# Designing a minibinder for nucleoid-associated protein CKL_3826

The target is the nucleoid-associated protein CKL_3826 of Clostridium kluyveri.

Target sequence: MARGGFPNFGGGGNMNNLMKQAQKFQKQMEDMQSELENKEFSATAGGEAITVVVNGKKQIVSIKIKPEVVDPEDVEMLEDLVLTACNQALKSAEDQTASEMKKLTGGLNIPGMF

Starting binder: SRRAALQQRRGTLMNKPNQLYAQFKALSAEFAATAEEAMKVMEEGGPDMEEKMKALEAELQEILNKQQEIINAKKKALRELNEVEAELQ

Backbone model:
Amino acid sequence: MARGGFPNFGGGGNMNNLMKQAQKFQKQMEDMQSELENKEFSATAGGEAITVVVNGKKQIVSIKIKPEVVDPEDVEMLEDLVLTACNQALKSAEDQTASEMKKLTGGLNIPGMF
Amino acid sequence: SRRAALQQRRGTLMNKPNQLYAQFKALSAEFAATAEEAMKVMEEGGPDMEEKMKALEAELQEILNKQQEIINAKKKALRELNEVEAELQ
Repeated sequence: MARGGFPNFGGGGNMNNLMKQAQKFQKQMEDMQSELENKEFSATAGGEAITVVVNGKKQIVSIKIKPEVVDPEDVEMLEDLVLTACNQALKSAEDQTASEMKKLTGGLNIPGMF
Repeated sequence: SRRAALQQRRGTLMNKPNQLYAQFKALSAEFAATAEEAMKVMEEGGPDMEEKMKALEAELQEILNKQQEIINAKKKALRELNEVEAELQ
């Protein structure tokens, strides 16, 4: 049986309750954050010839390429389309972060924003 | 188009819950540091122990109150995000 840290004798019972509440809040927050991080965003390039899906953790989940755009004699075009779709998918997961921070702070600089 | 507007709004709605998570983590670090101080006061004892522990417990409770507010705000933000996603279905 684990009490979460503090002895009860001599008035430690309130500390144990505070520690239990902190653990409960931590679990609630992590569950909500996991839900957020599992959300997916997609983007396309070349008229939907390339489709890239990313998640809220900024991980690329899938890349789908239509065979019609695969030309062995022009691999550079394919690479450019994939790069474009990847960057657009990642941007869709991050869009407006810098602008929203600036609005919230009234235009004050945040370290690392400039 | 309505679908394009919903997609853009969905991306924007991710910002608030992520900001709230960062704020929660900062408070969790503060809680851990204050709890560690409380452990040291408990181990040292002394004539002022009861007064010091009461003050530290009040600080910990204040941190938990702030964390509850952030949890409530994140639940609301996630509900809004999930509603936009349902419209995209």

All structures and outcomes here are computed predictions, not laboratory measurements.

## Contacts along both binder helices

The binder's Phe31, in helix 1, lies against target Leu18, Met19 and Ala22. What does tyrosine in place of Phe31 do?

Result: Predicted affinity is about the same, and the starting design remains the reference. Tyrosine hydrogen-bonds to the backbone of target Leu18, but contacts lost elsewhere, with target Phe6 and Met15, may offset this.

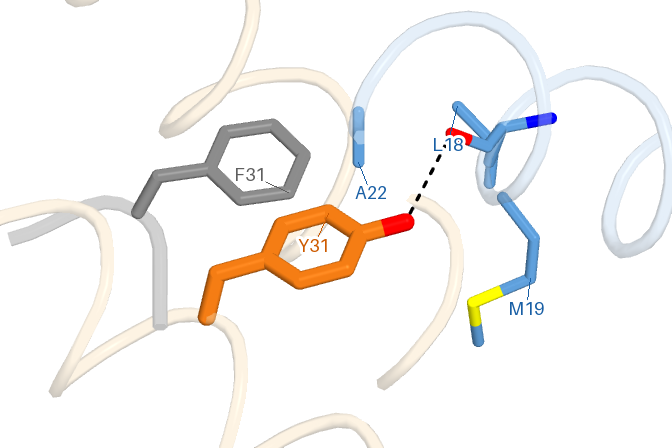
Tyrosine (orange) in place of Phe31 (gray), with target Leu18, Met19 and Ala22 (blue). In every panel, a dashed line is a polar contact in that particular model; the description keeps to bonds found in a majority of the models.

Binder Asn15 hydrogen-bonds to target Thr97, and binder Asn82 to target Glu35 and Lys39. What about glutamine in place of Asn15 and aspartate in place of Asn82?

Result: The variant ties with the reference in silico and is set aside. Glutamine bonds to the target backbone at Asp95 and Gln96. Aspartate forms a salt bridge with target Lys39 but sits near target Glu35, so attraction and repulsion may cancel.

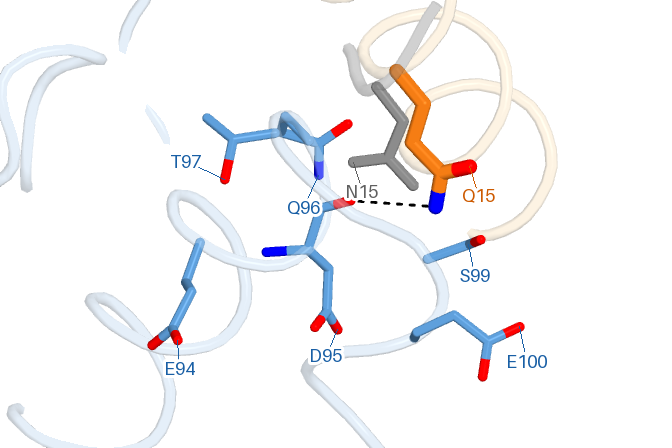
Glutamine in place of Asn15, with target Asp95, Gln96, Thr97 and Ser99.

Binder Gln19 makes no lasting contact with the target. Does alanine in place of Gln19 matter?

Result: This variant is a slightly better predicted binder and becomes the reference. Alanine has no regular partner either, so contacts do not explain the gain; its preference for helices might.

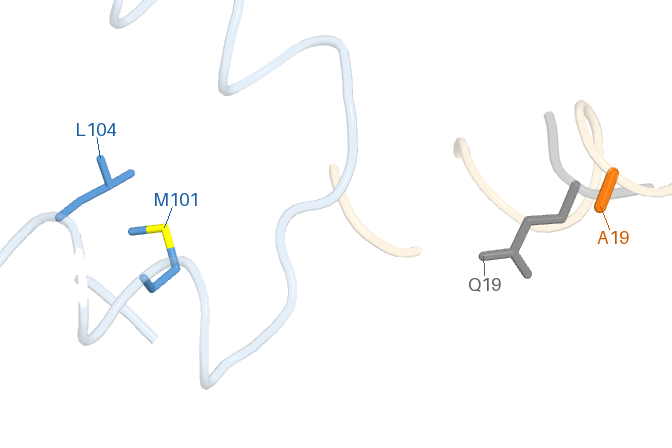
Alanine in place of Gln19, with target Met101 and Leu104.

Binder Gln8 has no consistent partner, while Leu60, in helix 2, rests against target Met15 and Leu18. How do alanine in place of Gln8 and glutamine in place of Leu60 fare?

Result: The variant probably underperforms in silico and is dropped. Ala8 stays unengaged, and Gln60 only grazes leucine's former partners. A polar amide in this greasy patch is the likelier cause, though neither mutation is isolated.

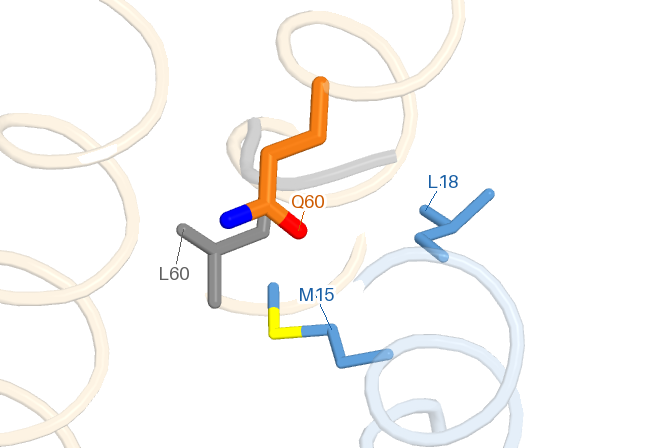
Glutamine in place of Leu60, with target Met15 and Leu18.

## The start of helix 1 and the adjoining face of helix 2

Binder Arg10 touches target Phe41 and bonds to the backbone of target Glu40. Binder Gly11 brushes target Ser92 and Glu94, and binder Thr12 has no settled contact. What follows from lysine in place of Arg10, alanine in place of Gly11 and isoleucine in place of Thr12?

Result: Predicted affinity hardly moves, and the reference stands. Lysine preserves arginine's contacts, alanine meets target Phe41, and isoleucine reaches target Leu104. Added contacts need not improve a design.

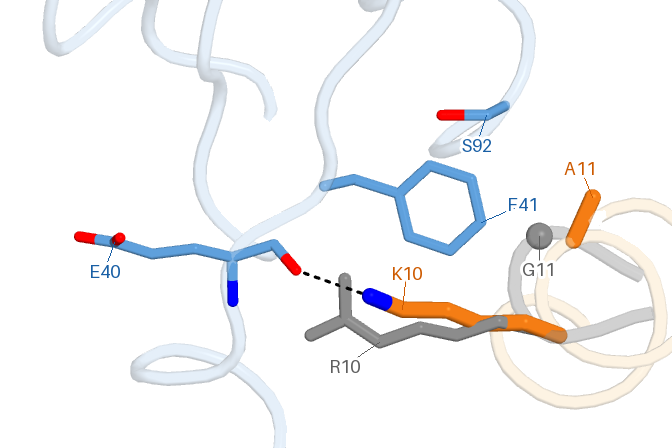
Lysine in place of Arg10 and alanine in place of Gly11, with target Glu40, Phe41 and Ser92 and the old binder overlaid on the new pose.

Binder Lys16 lacks a stable partner, whereas binder Lys74 lies along target Met29 and Met32 and hydrogen-bonds to target Gln33. What happens with isoleucine in place of Lys16 and tyrosine in place of Lys74?

Result: The variant outperforms the reference in silico and replaces it. Isoleucine settles against target Glu100, Met101 and Leu104, while tyrosine retains all of Lys74's partners. Both plausibly suit these methionine-bearing surfaces better than charged lysine, but the credit cannot be divided.

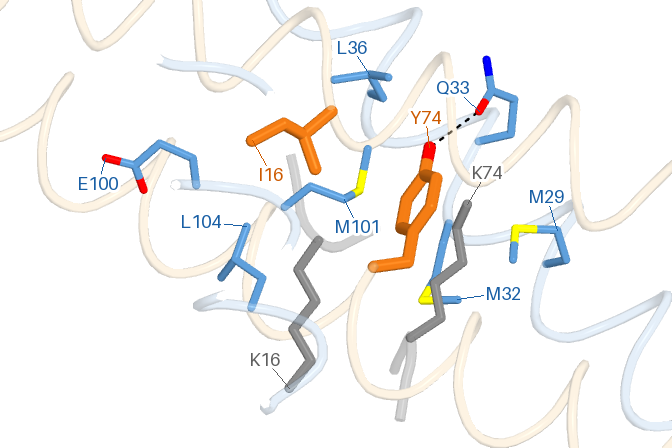
Tyrosine in place of Lys74 and isoleucine in place of Lys16, with target Met29, Met32, Gln33, Glu100, Met101 and Leu104.

In this reference, binder Asn18 hydrogen-bonds to the backbone of target Gly56. What does histidine in place of Asn18 change?

Result: Expected binding is much the same, so asparagine stays. Histidine keeps that bond, adds one to target Gln33 and touches target Leu36. Distant losses at target Phe9 and Asn14 may balance these gains.

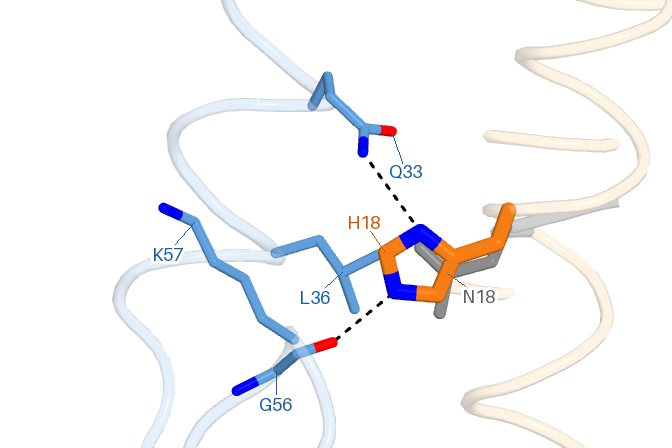
Histidine in place of Asn18, with target Gln33, Leu36 and Gly56.

## Helix 1 and the target's two tails

Binder Pro17 touches target Leu36, and binder Met42 sits against target Phe6 and Pro7. How does the design respond to glutamine in place of both Pro17 and Met42?

Result: Predicted affinity is lower, and neither mutation is kept. Gln17 still meets target Leu36, while Gln42 shifts to target Phe9 and bonds to the backbone of target Asn8. These contacts identify no clear culprit.

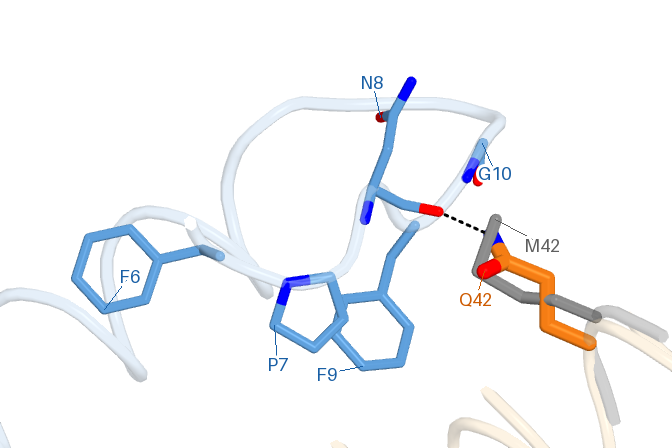
Glutamine in place of Met42, with target Phe6, Pro7, Asn8 and Phe9.

Binder Thr12 now bonds to the backbone of target Ala93 and touches target Gln96 and Thr97. Binder Leu20 contacts target Met101 and Met113. What of serine in place of Thr12 and alanine in place of Leu20?

Result: This is a poorer predicted binder, and the reference holds. Serine only skims the target, and alanine keeps target Met113 but loses Met101. The smaller side chains may cover too little surface, though either could be responsible.

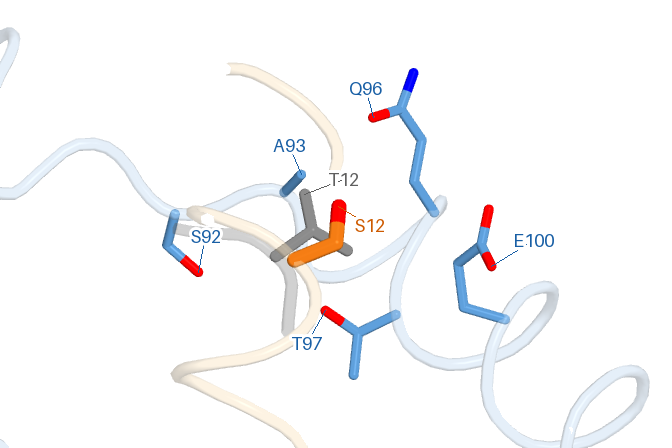
Serine in place of Thr12, with target Ala93, Gln96, Thr97 and Glu100.

Binder Gln23 lies against target Gly112 and Met113, bonding to the glycine's backbone. What comes of tyrosine in place of Gln23?

Result: The two designs are about level in silico, so glutamine remains. The ring moves to target Ile110 and Pro111, apparently an even trade of a hydrogen bond for nonpolar contact.

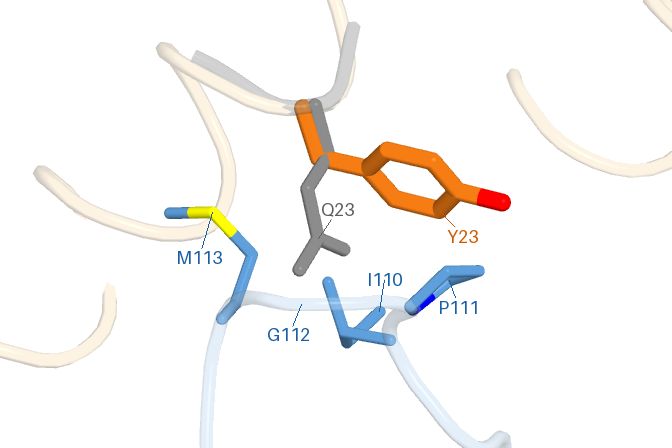
Tyrosine in place of Gln23, with target Ile110, Pro111, Gly112 and Met113.

Binder Pro17 touches target Leu36, binder Met42 meets target Phe6 and Pro7, and binder Met49 meets target Phe9. What happens when glutamine in place of both Pro17 and Met42 is joined by alanine in place of Met49?

Result: The variant is expected to be a weaker binder and is discarded. Gln17 keeps target Leu36, Gln42 moves to target Phe9, and Ala49 disengages. The glutamine pair already underperforms, so alanine need not be the cause.

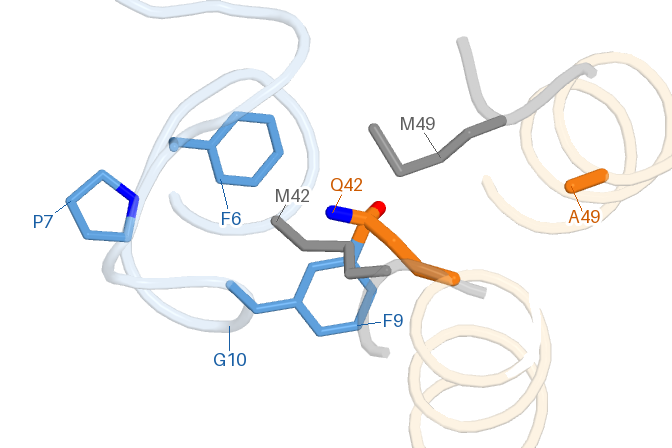
Glutamine in place of Met42 and alanine in place of Met49, with target Phe6, Pro7 and Phe9.

What if the only mutation is aspartate in place of Met49, which leans on target Phe9?

Result: Predicted affinity is essentially unchanged, and methionine stays. Aspartate leaves the ring and merely brushes target Asn8, suggesting that this methionine's contact is dispensable.

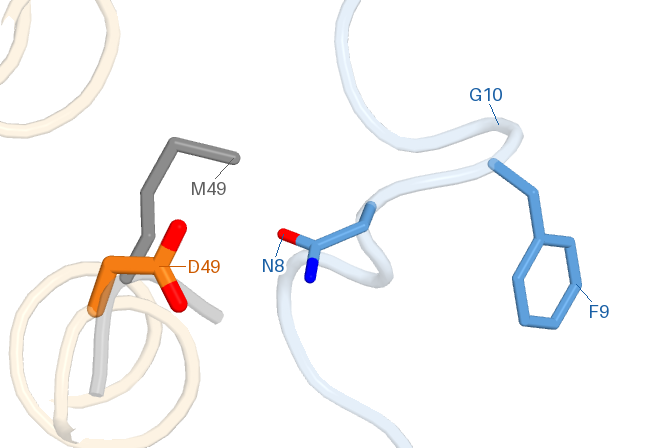
Aspartate in place of Met49, with target Asn8, Phe9 and Gly10.

Binder Gln8 now rests on target Lys91, Ser92 and Ala93. Binder Met39 and Met42 share target Phe6, the latter also reaching target Pro7. How do alanine in place of both Gln8 and Met39, and glutamine in place of Met42, perform together?

Result: Predicted affinity is slightly higher, making this the reference. Ala8 keeps its neighbours and adds a hydrogen bond between its backbone and that of target Ala93. Ala39 meets target Pro7 and Phe9, and Gln42 meets that same ring. Small side chains may allow a closer approach, but no single mutation can claim the gain.

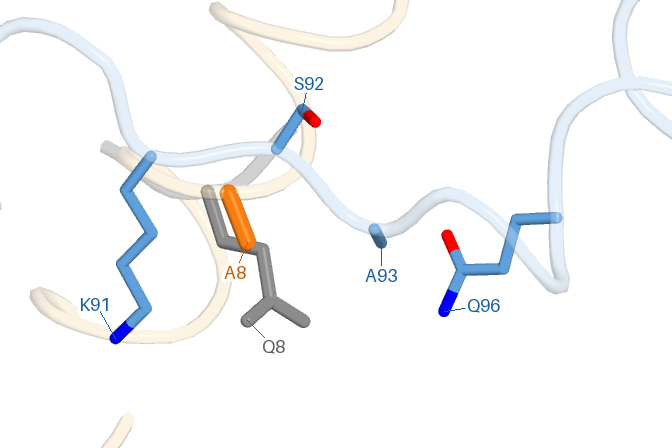
Alanine in place of Gln8, with target Lys91, Ser92 and Ala93.

## Along the target's long helix and its flanks

Binder Glu36 grazes target Pro7, and binder Gln68 lies against target Phe25. What do isoleucine in place of Glu36 and phenylalanine in place of Gln68 bring?

Result: Modelled binding is about equal, and neither is adopted. Isoleucine finds target Met1, and phenylalanine stays on target Phe25. Extra hydrophobicity here seems to offer little.

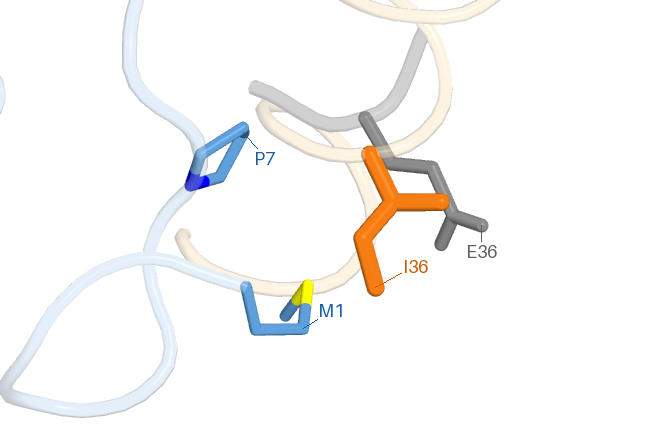
Isoleucine in place of Glu36, with target Met1 and Pro7.

Binder Pro17 still touches target Leu36. What does glutamine in place of Pro17 do alone?

Result: The variant matches the reference in silico, and proline stays. Glutamine keeps the same partner. The earlier losses may therefore reflect the combination of mutations or the surrounding sequence.

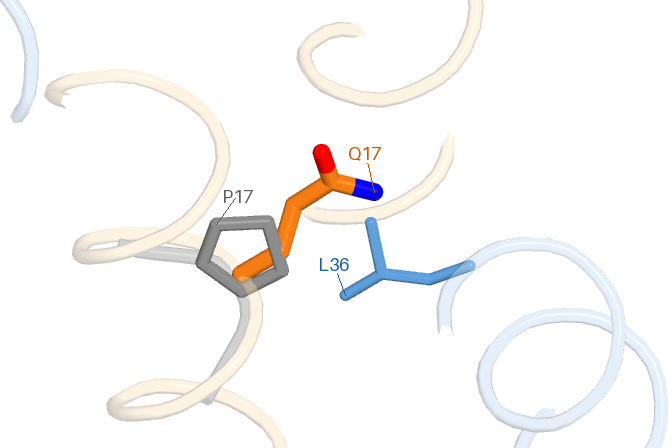
Glutamine in place of Pro17, with target Leu36.

Binder Leu64 nestles among target Leu18, Gln21, Ala22 and Phe25, while binder Lys76 scarcely reaches target Leu104. What about valine in place of both Leu64 and Lys76?

Result: There is no appreciable change in predicted affinity, and the reference is retained. Val64 loses only target Ala22, while Val76 sits more fully against target Leu104, perhaps compensating.

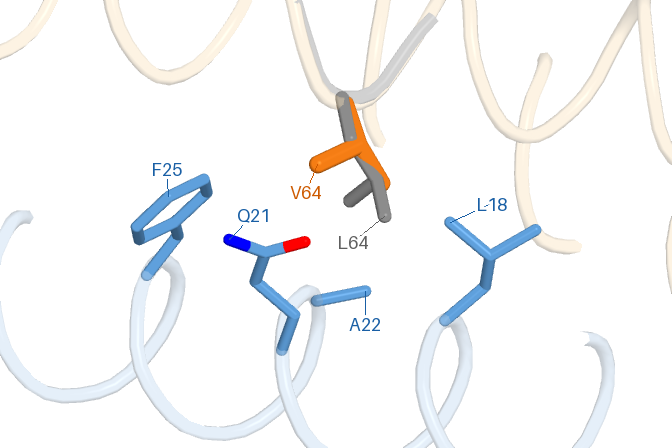
Valine in place of Leu64, with target Leu18, Gln21, Ala22 and Phe25.

Binder Ala8 lies along target Lys91 to Ala93 with its backbone bond. Binder Tyr21 contacts target Met29, Glu30 and Gln33, bonding to the glutamate; binder Tyr74 covers target Met29 and Met32 and bonds to target Gln33. What follows from glutamine in place of Ala8, methionine in place of Tyr21 and alanine in place of Tyr74?

Result: The variant is a far poorer predicted binder and is rejected. All three hydrogen bonds disappear. Gln8 keeps only target Lys91, Met21 keeps target Met29 and Gln33, and Ala74 keeps only target Met32. Removing two rings from one patch is a plausible cause, although the effects are not separated.

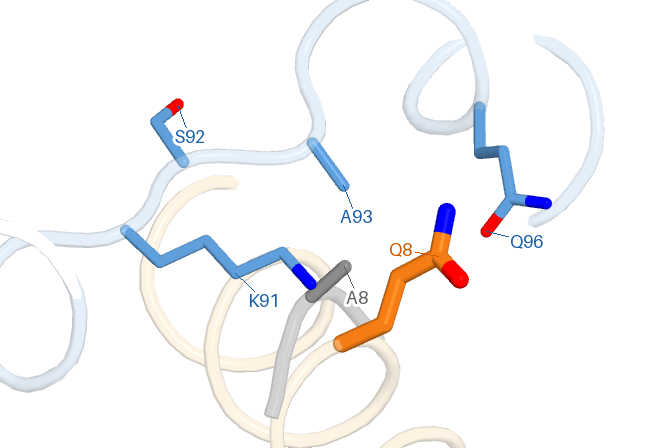
Glutamine in place of Ala8, with target Lys91, Ser92 and Ala93.

## The whole interface

The best design carries alanine in place of Gln8, Gln19 and Met39, isoleucine in place of Lys16, glutamine in place of Met42 and tyrosine in place of Lys74. It is expected to be a far stronger binder than the starting design, and its interface is predicted with confidence.

Final binder: SRRAALQARRGTLMNIPNALYAQFKALSAEFAATAEEAAKVQEEGGPDMEEKMKALEAELQEILNKQQEIINAYKKALRELNEVEAELQ

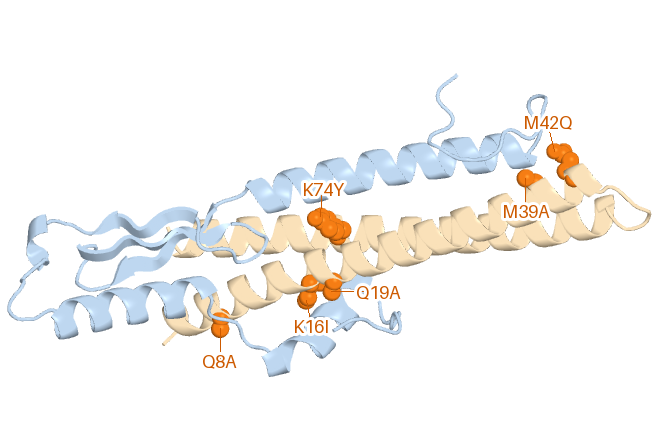
The final complex, with the target pale blue, the binder pale orange and side chains that differ from the start as orange spheres.

The predictions favor broad nonpolar coverage of the target helix from Met15 to Leu36, supplied by binder Phe24, Phe31, Leu60, Leu64 and Ile71. Beside target Met29 and Gln33, they favor binder Tyr21 and Tyr74, which combine a ring with a hydrogen bond. Hydrophobic binder Ile16 and Leu20 cover a second patch around target Met101, while small Ala8 and hydrogen-bonding Thr12 engage the backbone of target Ala93. Alanine at binder position 19 helps slightly without a contact of its own.

Judging from combined mutations, the predictions argue against removing both tyrosines, shrinking binder positions 12 and 20 together, pairing glutamines at 17 and 42 in the sequence tested and, less certainly, making position 60 polar.